Nanobody substitutions against a Rhizobiaceae holo-[acyl-carrier-protein] synthase

A phenylalanine on a β-strand is the landmark of this site on holo-[acyl-carrier-protein] synthase from Rhizobiaceae. Neighbouring strands and the target's N-terminus surround it. The binder is a 120-residue nanobody (VHH). None of these nanobodies has been made or assayed, so all structures and outcomes are computed.

Target sequence: MIVGIGADLIEVERIADALAHRGDRFVARFCTDAEQLATPALAPASYYATVFAVKEAVLKALGTGISRWVSWHDINISVGPIKICIELEGGAKRRLSKLGGGEIHCCIGGSKAYVQAFVLIEQAPFSRIVQAR

Starting nanobody: QVQLQESGGGLVQAGGSLRLSCAASGSISSINVMGWYRQAPGKQRELVAAINTGGMAIYANSVKGRFTISRDNAANTVYLQMNSLKPEDTAVYYCNVVNILSPVKLTQYWGQGTQVTVSS

Predicted starting complex, target first:
Amino acid sequence: MIVGIGADLIEVERIADALAHRGDRFVARFCTDAEQLATPALAPASYYATVFAVKEAVLKALGTGISRWVSWHDINISVGPIKICIELEGGAKRRLSKLGGGEIHCCIGGSKAYVQAFVLIEQAPFSRIVQAR
Amino acid sequence: QVQLQESGGGLVQAGGSLRLSCAASGSISSINVMGWYRQAPGKQRELVAAINTGGMAIYANSVKGRFTISRDNAANTVYLQMNSLKPEDTAVYYCNVVNILSPVKLTQYWGQGTQVTVSS
């Protein structure tokens, strides 16, 4: 069972412009400390666009957006060469549990100019069987 | 409101291929997700693959590199090309459509399922 779906598309140039004008203050608004430390030497705007788009897609899949109970910093993204790893904490983790959600699936696509993210939350195997009654 | 018709299941030897199809009709939203789930005897239904209207696809780890999901948006039809089939792929395969009616409103529809049996 699918319990959440989210998608987002972001222009890399929009991220690059924000970095140029605001620098670390812009990044700190949506990135965790770990995500900032993992910034690659090459193409940092593409990296931050990926983090931004995945977090937006996750927030949409949780069905809450940004609120006093769910923060950008509740979502931890690891961008690897093969896959994106997503870990939730705080308000985002509590919302995932309320949905009966288990595995969070993600893929990214796009071009040099755009990053697309697609997130799908699958029902947890055990808790969904109990809660569907 | 949405009717799903699956086809393409059957019996195949290990290492073989099958192609599943699912045609959706009725009140399908312009933004939707089509996909395939499977259920083996004594197991829970699990995601196999899903594809959005933009063509972005998600796969279960157990099928990556062997299965390919695709869709024809004009025909509201989703396909699953299954290559290098293994006995553990034996299951009933269900077509799924998720209508996205608003950012917070999803409506899901399921097919009746098609049996895939992979013999050794």

Numbering runs sequentially along each chain and follows no antibody scheme. The landmark is target Phe118, which the starting nanobody meets with Val33 of CDR1 and Asn52, Met56 and Ile58 of CDR2. CDR3 lies along the target's N-terminal residues and reaches its Gly63 loop. Each design is built on the best one so far, the current lead, and compared with it. Substitutions are always in the nanobody.

1. Ala57Tyr with Asn96Tyr is computed to be about neutral. In CDR2, Ala57 only grazes target Cys107, and tyrosine does little more, brushing Cys107 and Phe118. In CDR3, Tyr96 turns a marginal contact with target Ile2 into packing and a hydrogen bond to its backbone. Elsewhere, nanobody Leu47 gains packing with target Glu122, while nanobody Tyr37 loses target Met1. The added contacts bring no net benefit, and the starting design remains the current lead.

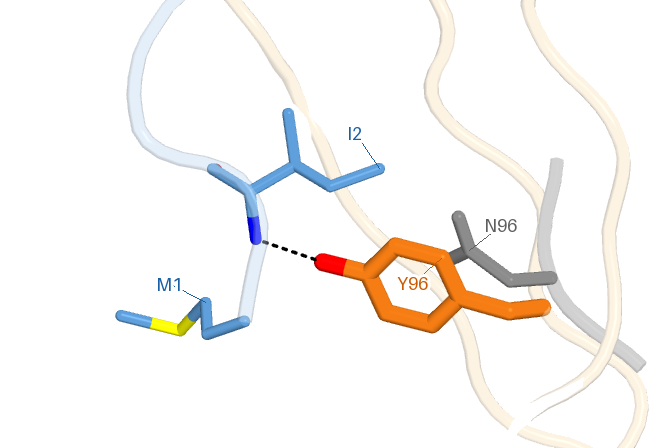
Asn96Tyr beside target Met1 and Ile2, with the old side chain gray, the new one orange and target residues blue, as in all close-ups. In every panel, a dashed line is a polar contact in that particular model; the text goes by what most predictions agree on, which may be fewer bonds.

2. Ile58Pro with Leu106Gly is strongly disfavored by the calculation. Ile58 in CDR2 lies across target His105, Cys106, Cys107, Phe118 and Leu120, and Leu106 in CDR3 rests against target Gly4. The variant cannot be placed reliably on the target. Proline constrains the backbone and glycine removes a hydrophobic side chain, so either could be responsible. Neither is kept.

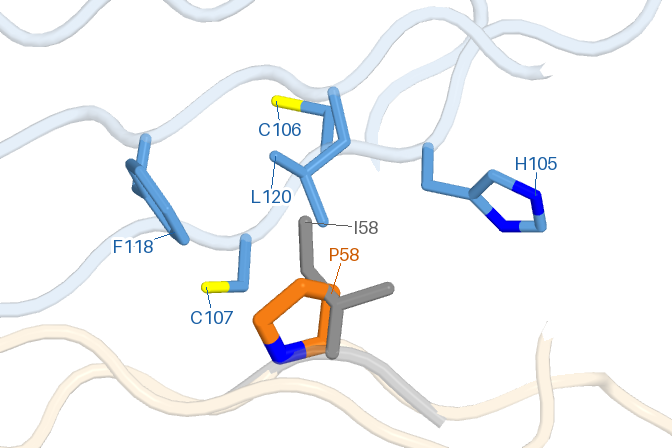
Ile58Pro with target His105, Cys106, Cys107, Phe118 and Leu120.

3. Val33Glu with Val104Ile is predicted to bind much worse. Val33 sits against target Ile5 and Phe118, and Val104 in CDR3 touches the Gly63 loop. No dependable binding mode emerges. A carboxylate between nonpolar side chains seems a likelier cause than one extra carbon at 104, though the pair does not separate them. Both are dropped.

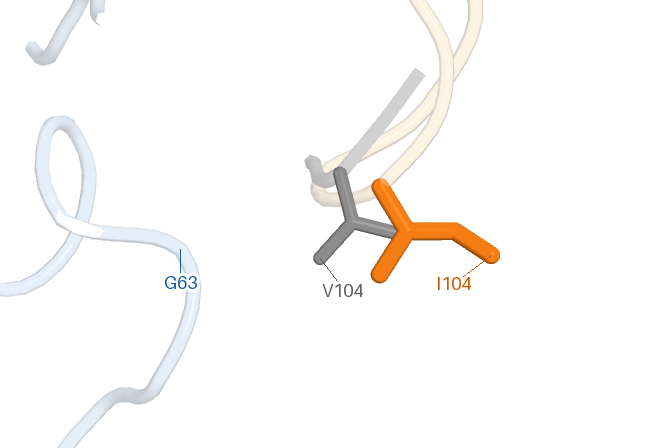
Val104Ile near target Gly63, with the variant superimposed on the earlier design's pose.

4. Val98Gly with Leu106Met underperforms in silico by a wide margin. These CDR3 residues cover adjacent parts of the target's first strand, Val98 at Ile5 and Leu106 at Gly4. The variant's placement is uncertain. Glycine may remove packing and loosen the loop, while the more flexible methionine may fit less well. The current lead stands.

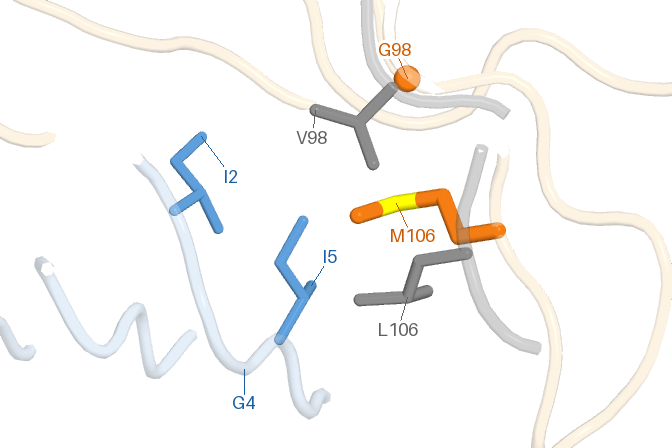
Leu106Met and Val98Gly by target Ile2, Gly4 and Ile5, with the variant overlaid on the earlier pose.

5. Tyr59Phe with Val104Gln is favored by the calculation. Position 59 in CDR2 has no lasting target contact with either ring. Gln104 keeps valine's packing against target Gly63 and adds a hydrogen bond to its backbone, a natural pairing for an amide. That bond could explain the gain, but so could an indirect effect of removing the hydroxyl at 59. This design becomes the current lead.

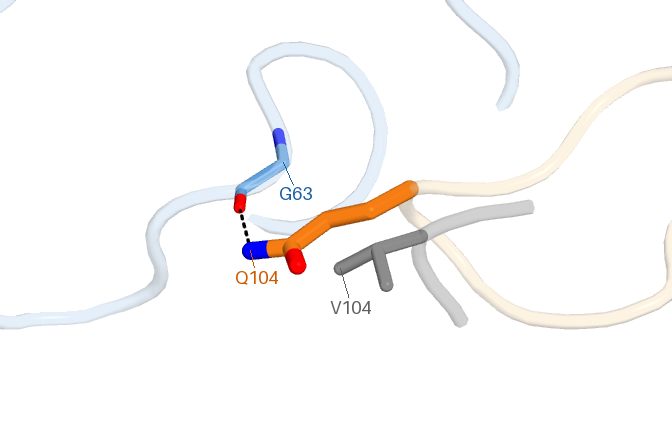
Val104Gln beside target Gly63.

6. Met56Ile with Phe59Gly is computed to be highly unfavorable. Met56 spreads over target Cys107, Ile108, Gln116, Ala117 and Phe118, and the variant has no reliable bound structure. The shorter, β-branched isoleucine may not follow this surface as methionine does. Losing the ring at 59 could also unsettle the nanobody itself. Neither substitution is carried forward.

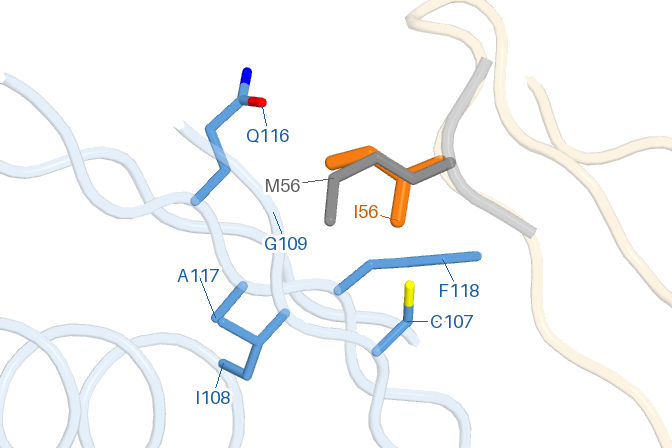
Met56Ile by target Cys107, Ile108, Gln116, Ala117 and Phe118, with the variant set onto the earlier pose.

7. Gln104Arg with Leu106Phe is predicted to bind worse. Arg104 preserves both the packing and the backbone hydrogen bond at target Gly63. Phe106 widens leucine's contact with target Gly4 to include Val3 and Ile5. These contacts do not account for the decline, and the added charge cannot be separated from the added bulk. The current lead is unchanged.

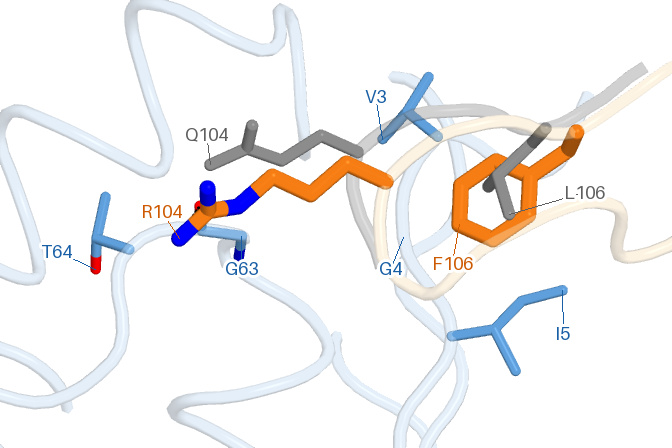
Leu106Phe and Gln104Arg with target Val3, Gly4, Ile5, Gly63 and Thr64.

8. Met56Tyr with Phe59Glu is heavily disfavored by the calculation. Methionine's broad contact from target Cys107 to Phe118 gives way to a complex too uncertain to interpret. A rigid ring at 56 may fit the strands poorly, and a charge at 59 may disturb CDR2 even though Phe59 has no steady target partner. Both are discarded.

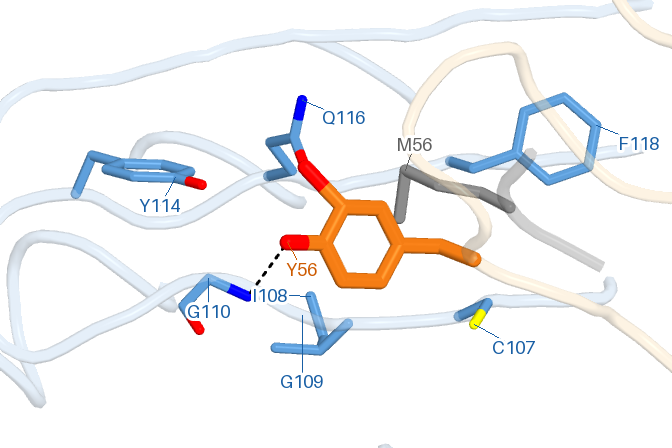
Met56Tyr among target residues including Cys107, Ile108, Gln116 and Phe118.

9. Asn52Gly alone greatly underperforms the current lead in silico. Asn52 in CDR2 leans on target Phe118, and without its side chain the nanobody finds no convincing position. Glycine probably leaves a gap beside the ring, makes the loop more flexible, or both. Asn52 stays.

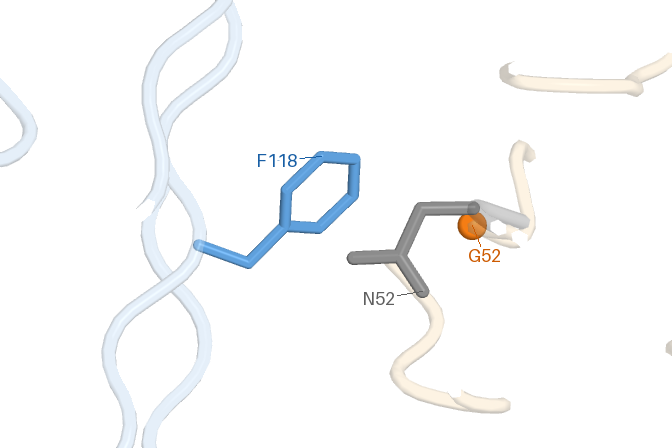
Asn52Gly next to target Phe118.

10. Val33Phe is predicted to bind far worse. Valine fits against target Ile5 and Phe118, whereas the phenylalanine variant yields no trustworthy complex. Since the replacement is also hydrophobic, size or shape is the likely problem. Together with design 3, this suggests a snug, nonpolar space, and Val33 is retained.

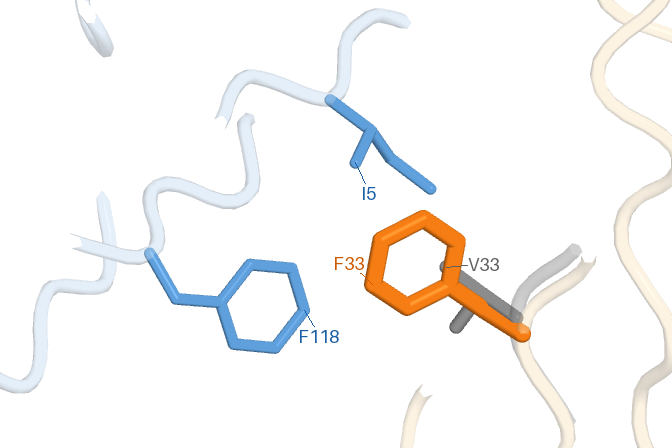
Val33Phe with target Ile5 and Phe118.

11. Ile100Leu outperforms the current lead in silico by a large margin. Both isomers contact target Ile5 from CDR3, but the surrounding contacts shift. Nanobody Asn32 now reaches Ile5, and Val98 moves from Ile5 to target Ile2. Framework Leu47 exchanges its backbone hydrogen bond to target Glu122 for packing. Moving the branch one carbon outward may let the loops settle more comfortably on the strand. This design becomes the current lead.

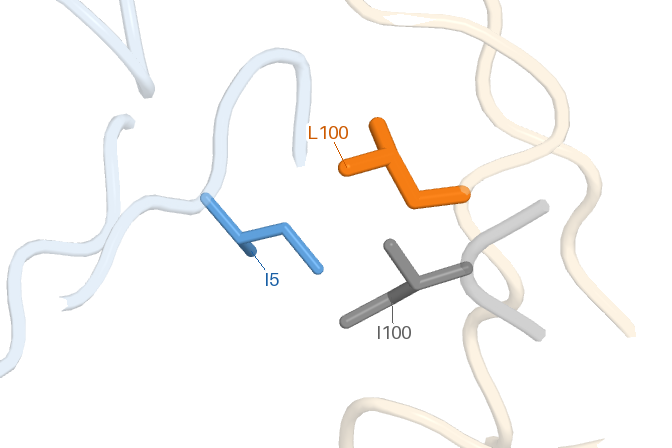
Ile100Leu against target Ile5.

12. Gln104Val, which restores the starting residue, is computed to make little difference. Valine still touches target Gly63 but cannot form glutamine's hydrogen bond. That bond therefore appears dispensable, at least with Leu100 present, which cautions against crediting it for the gain in design 5. The current lead keeps Gln104.

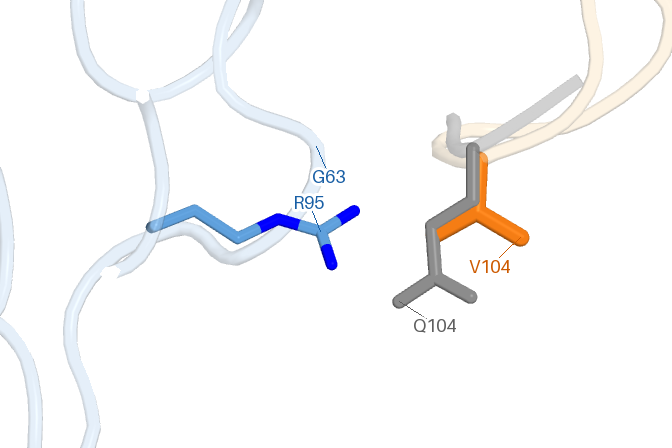
Gln104Val with target Gly63 and Arg95.

13. Met56Tyr, this time alone, is computed to be very unfavorable. Tyrosine keeps contact with target Cys107, Gln116 and Phe118, reaches Gly109 and hydrogen-bonds to Gln116, but loses Ile108 and Ala117. Nanobody Ile58 gains target Leu120, while nanobody Asn32 and Gln108 lose their packing with target Ile5 and Ile2, respectively. A flexible, unbranched chain seems to suit this surface better than a ring, even one bringing a hydrogen bond. Met56 stays.

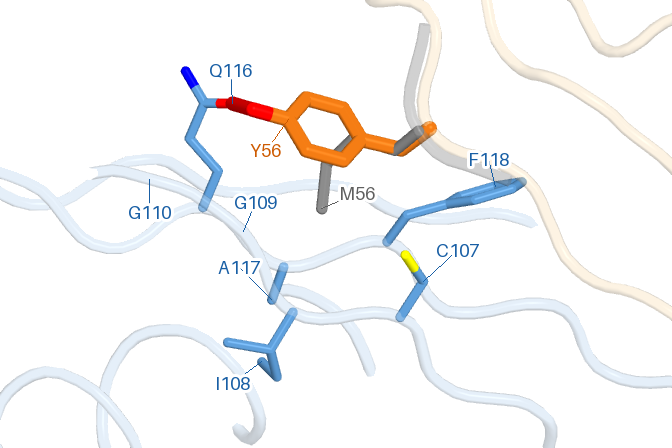
Met56Tyr with target Cys107, Ile108, Gly109, Gln116, Ala117 and Phe118.

14. Gln108Met is sharply disfavored by the calculation. Nanobody Gln108 in CDR3 lies against target Ile2 and hydrogen-bonds to its backbone. With methionine, the binding mode is no longer well defined. The side chains are similar in length, so the missing hydrogen-bonding group is a plausible cause. The substitution is not kept.

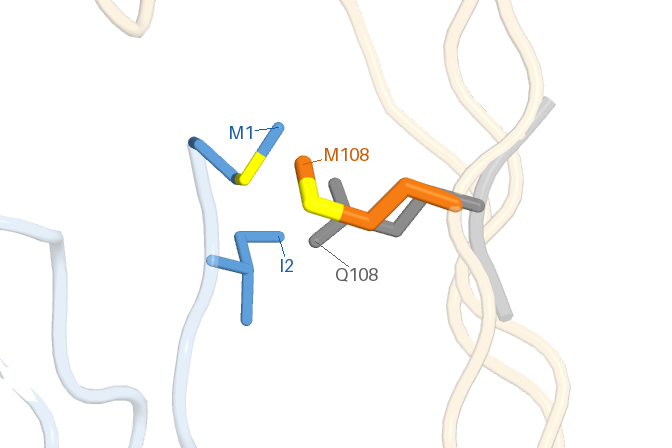
Gln108Met near target Met1 and Ile2, with the variant placed on the earlier pose.

15. Ala50Val with Gln108Arg is predicted to bind better. In CDR2, Ala50 scarcely reaches target Phe118 and Leu120, while valine sits against both. Arg108 retains the hydrogen bond to the Ile2 backbone and shifts its packing to target Met1. Nanobody Asn32 loses its contact with target Ile5. Filling a hydrophobic gap and keeping the backbone bond are both plausible advantages, but neither substitution is isolated. Both are carried forward.

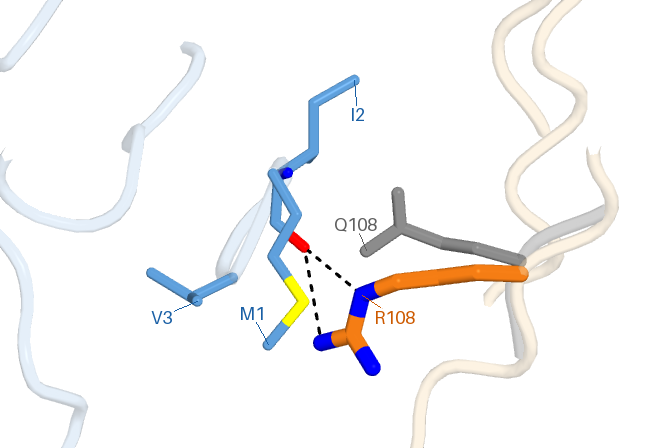
Gln108Arg with target Met1, Ile2 and Val3.

Design 15 is the best overall, carrying Ala50Val, Tyr59Phe, Ile100Leu, Val104Gln and Gln108Arg. It is predicted to bind far better than the starting nanobody, with a confidently modelled interface.

Final nanobody: QVQLQESGGGLVQAGGSLRLSCAASGSISSINVMGWYRQAPGKQRELVAVINTGGMAIFANSVKGRFTISRDNAANTVYLQMNSLKPEDTAVYYCNVVNLLSPQKLTRYWGQGTQVTVSS

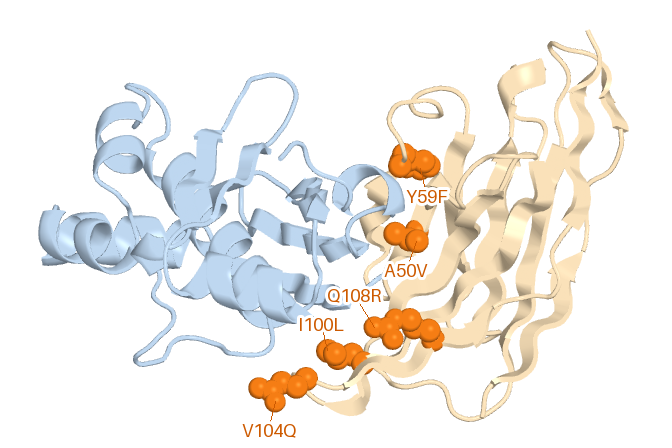
The whole final complex, with the target pale blue, the nanobody pale orange and side chains that differ from the start as orange spheres.

For this target, the predictions favor closely fitted, mostly aliphatic side chains around Phe118 and Ile5. On the nanobody, that means a compact valine at 33, a flexible methionine at 56 and leucine at 100, the clearest single gain. Asn52 is worth keeping beside the target's ring. Val50, Ile58, Val98 and Leu106 complete the hydrophobic surface, although their evidence comes only from paired substitutions.

At the target's N-terminus, the predictions favor a long hydrogen-bond donor at nanobody position 108, glutamine or arginine, to meet the Ile2 backbone. Position 104 accepts glutamine or valine beside target Gly63. The calculations argue against phenylalanine at 33, tyrosine at 56, glycine at 52 and methionine at 108, with less direct evidence against a charge at 33, proline at 58 and glycine at 59, 98 or 106. Extra contacts or hydrogen bonds do not by themselves ensure better predicted binding, and side-chain shape appears to matter more.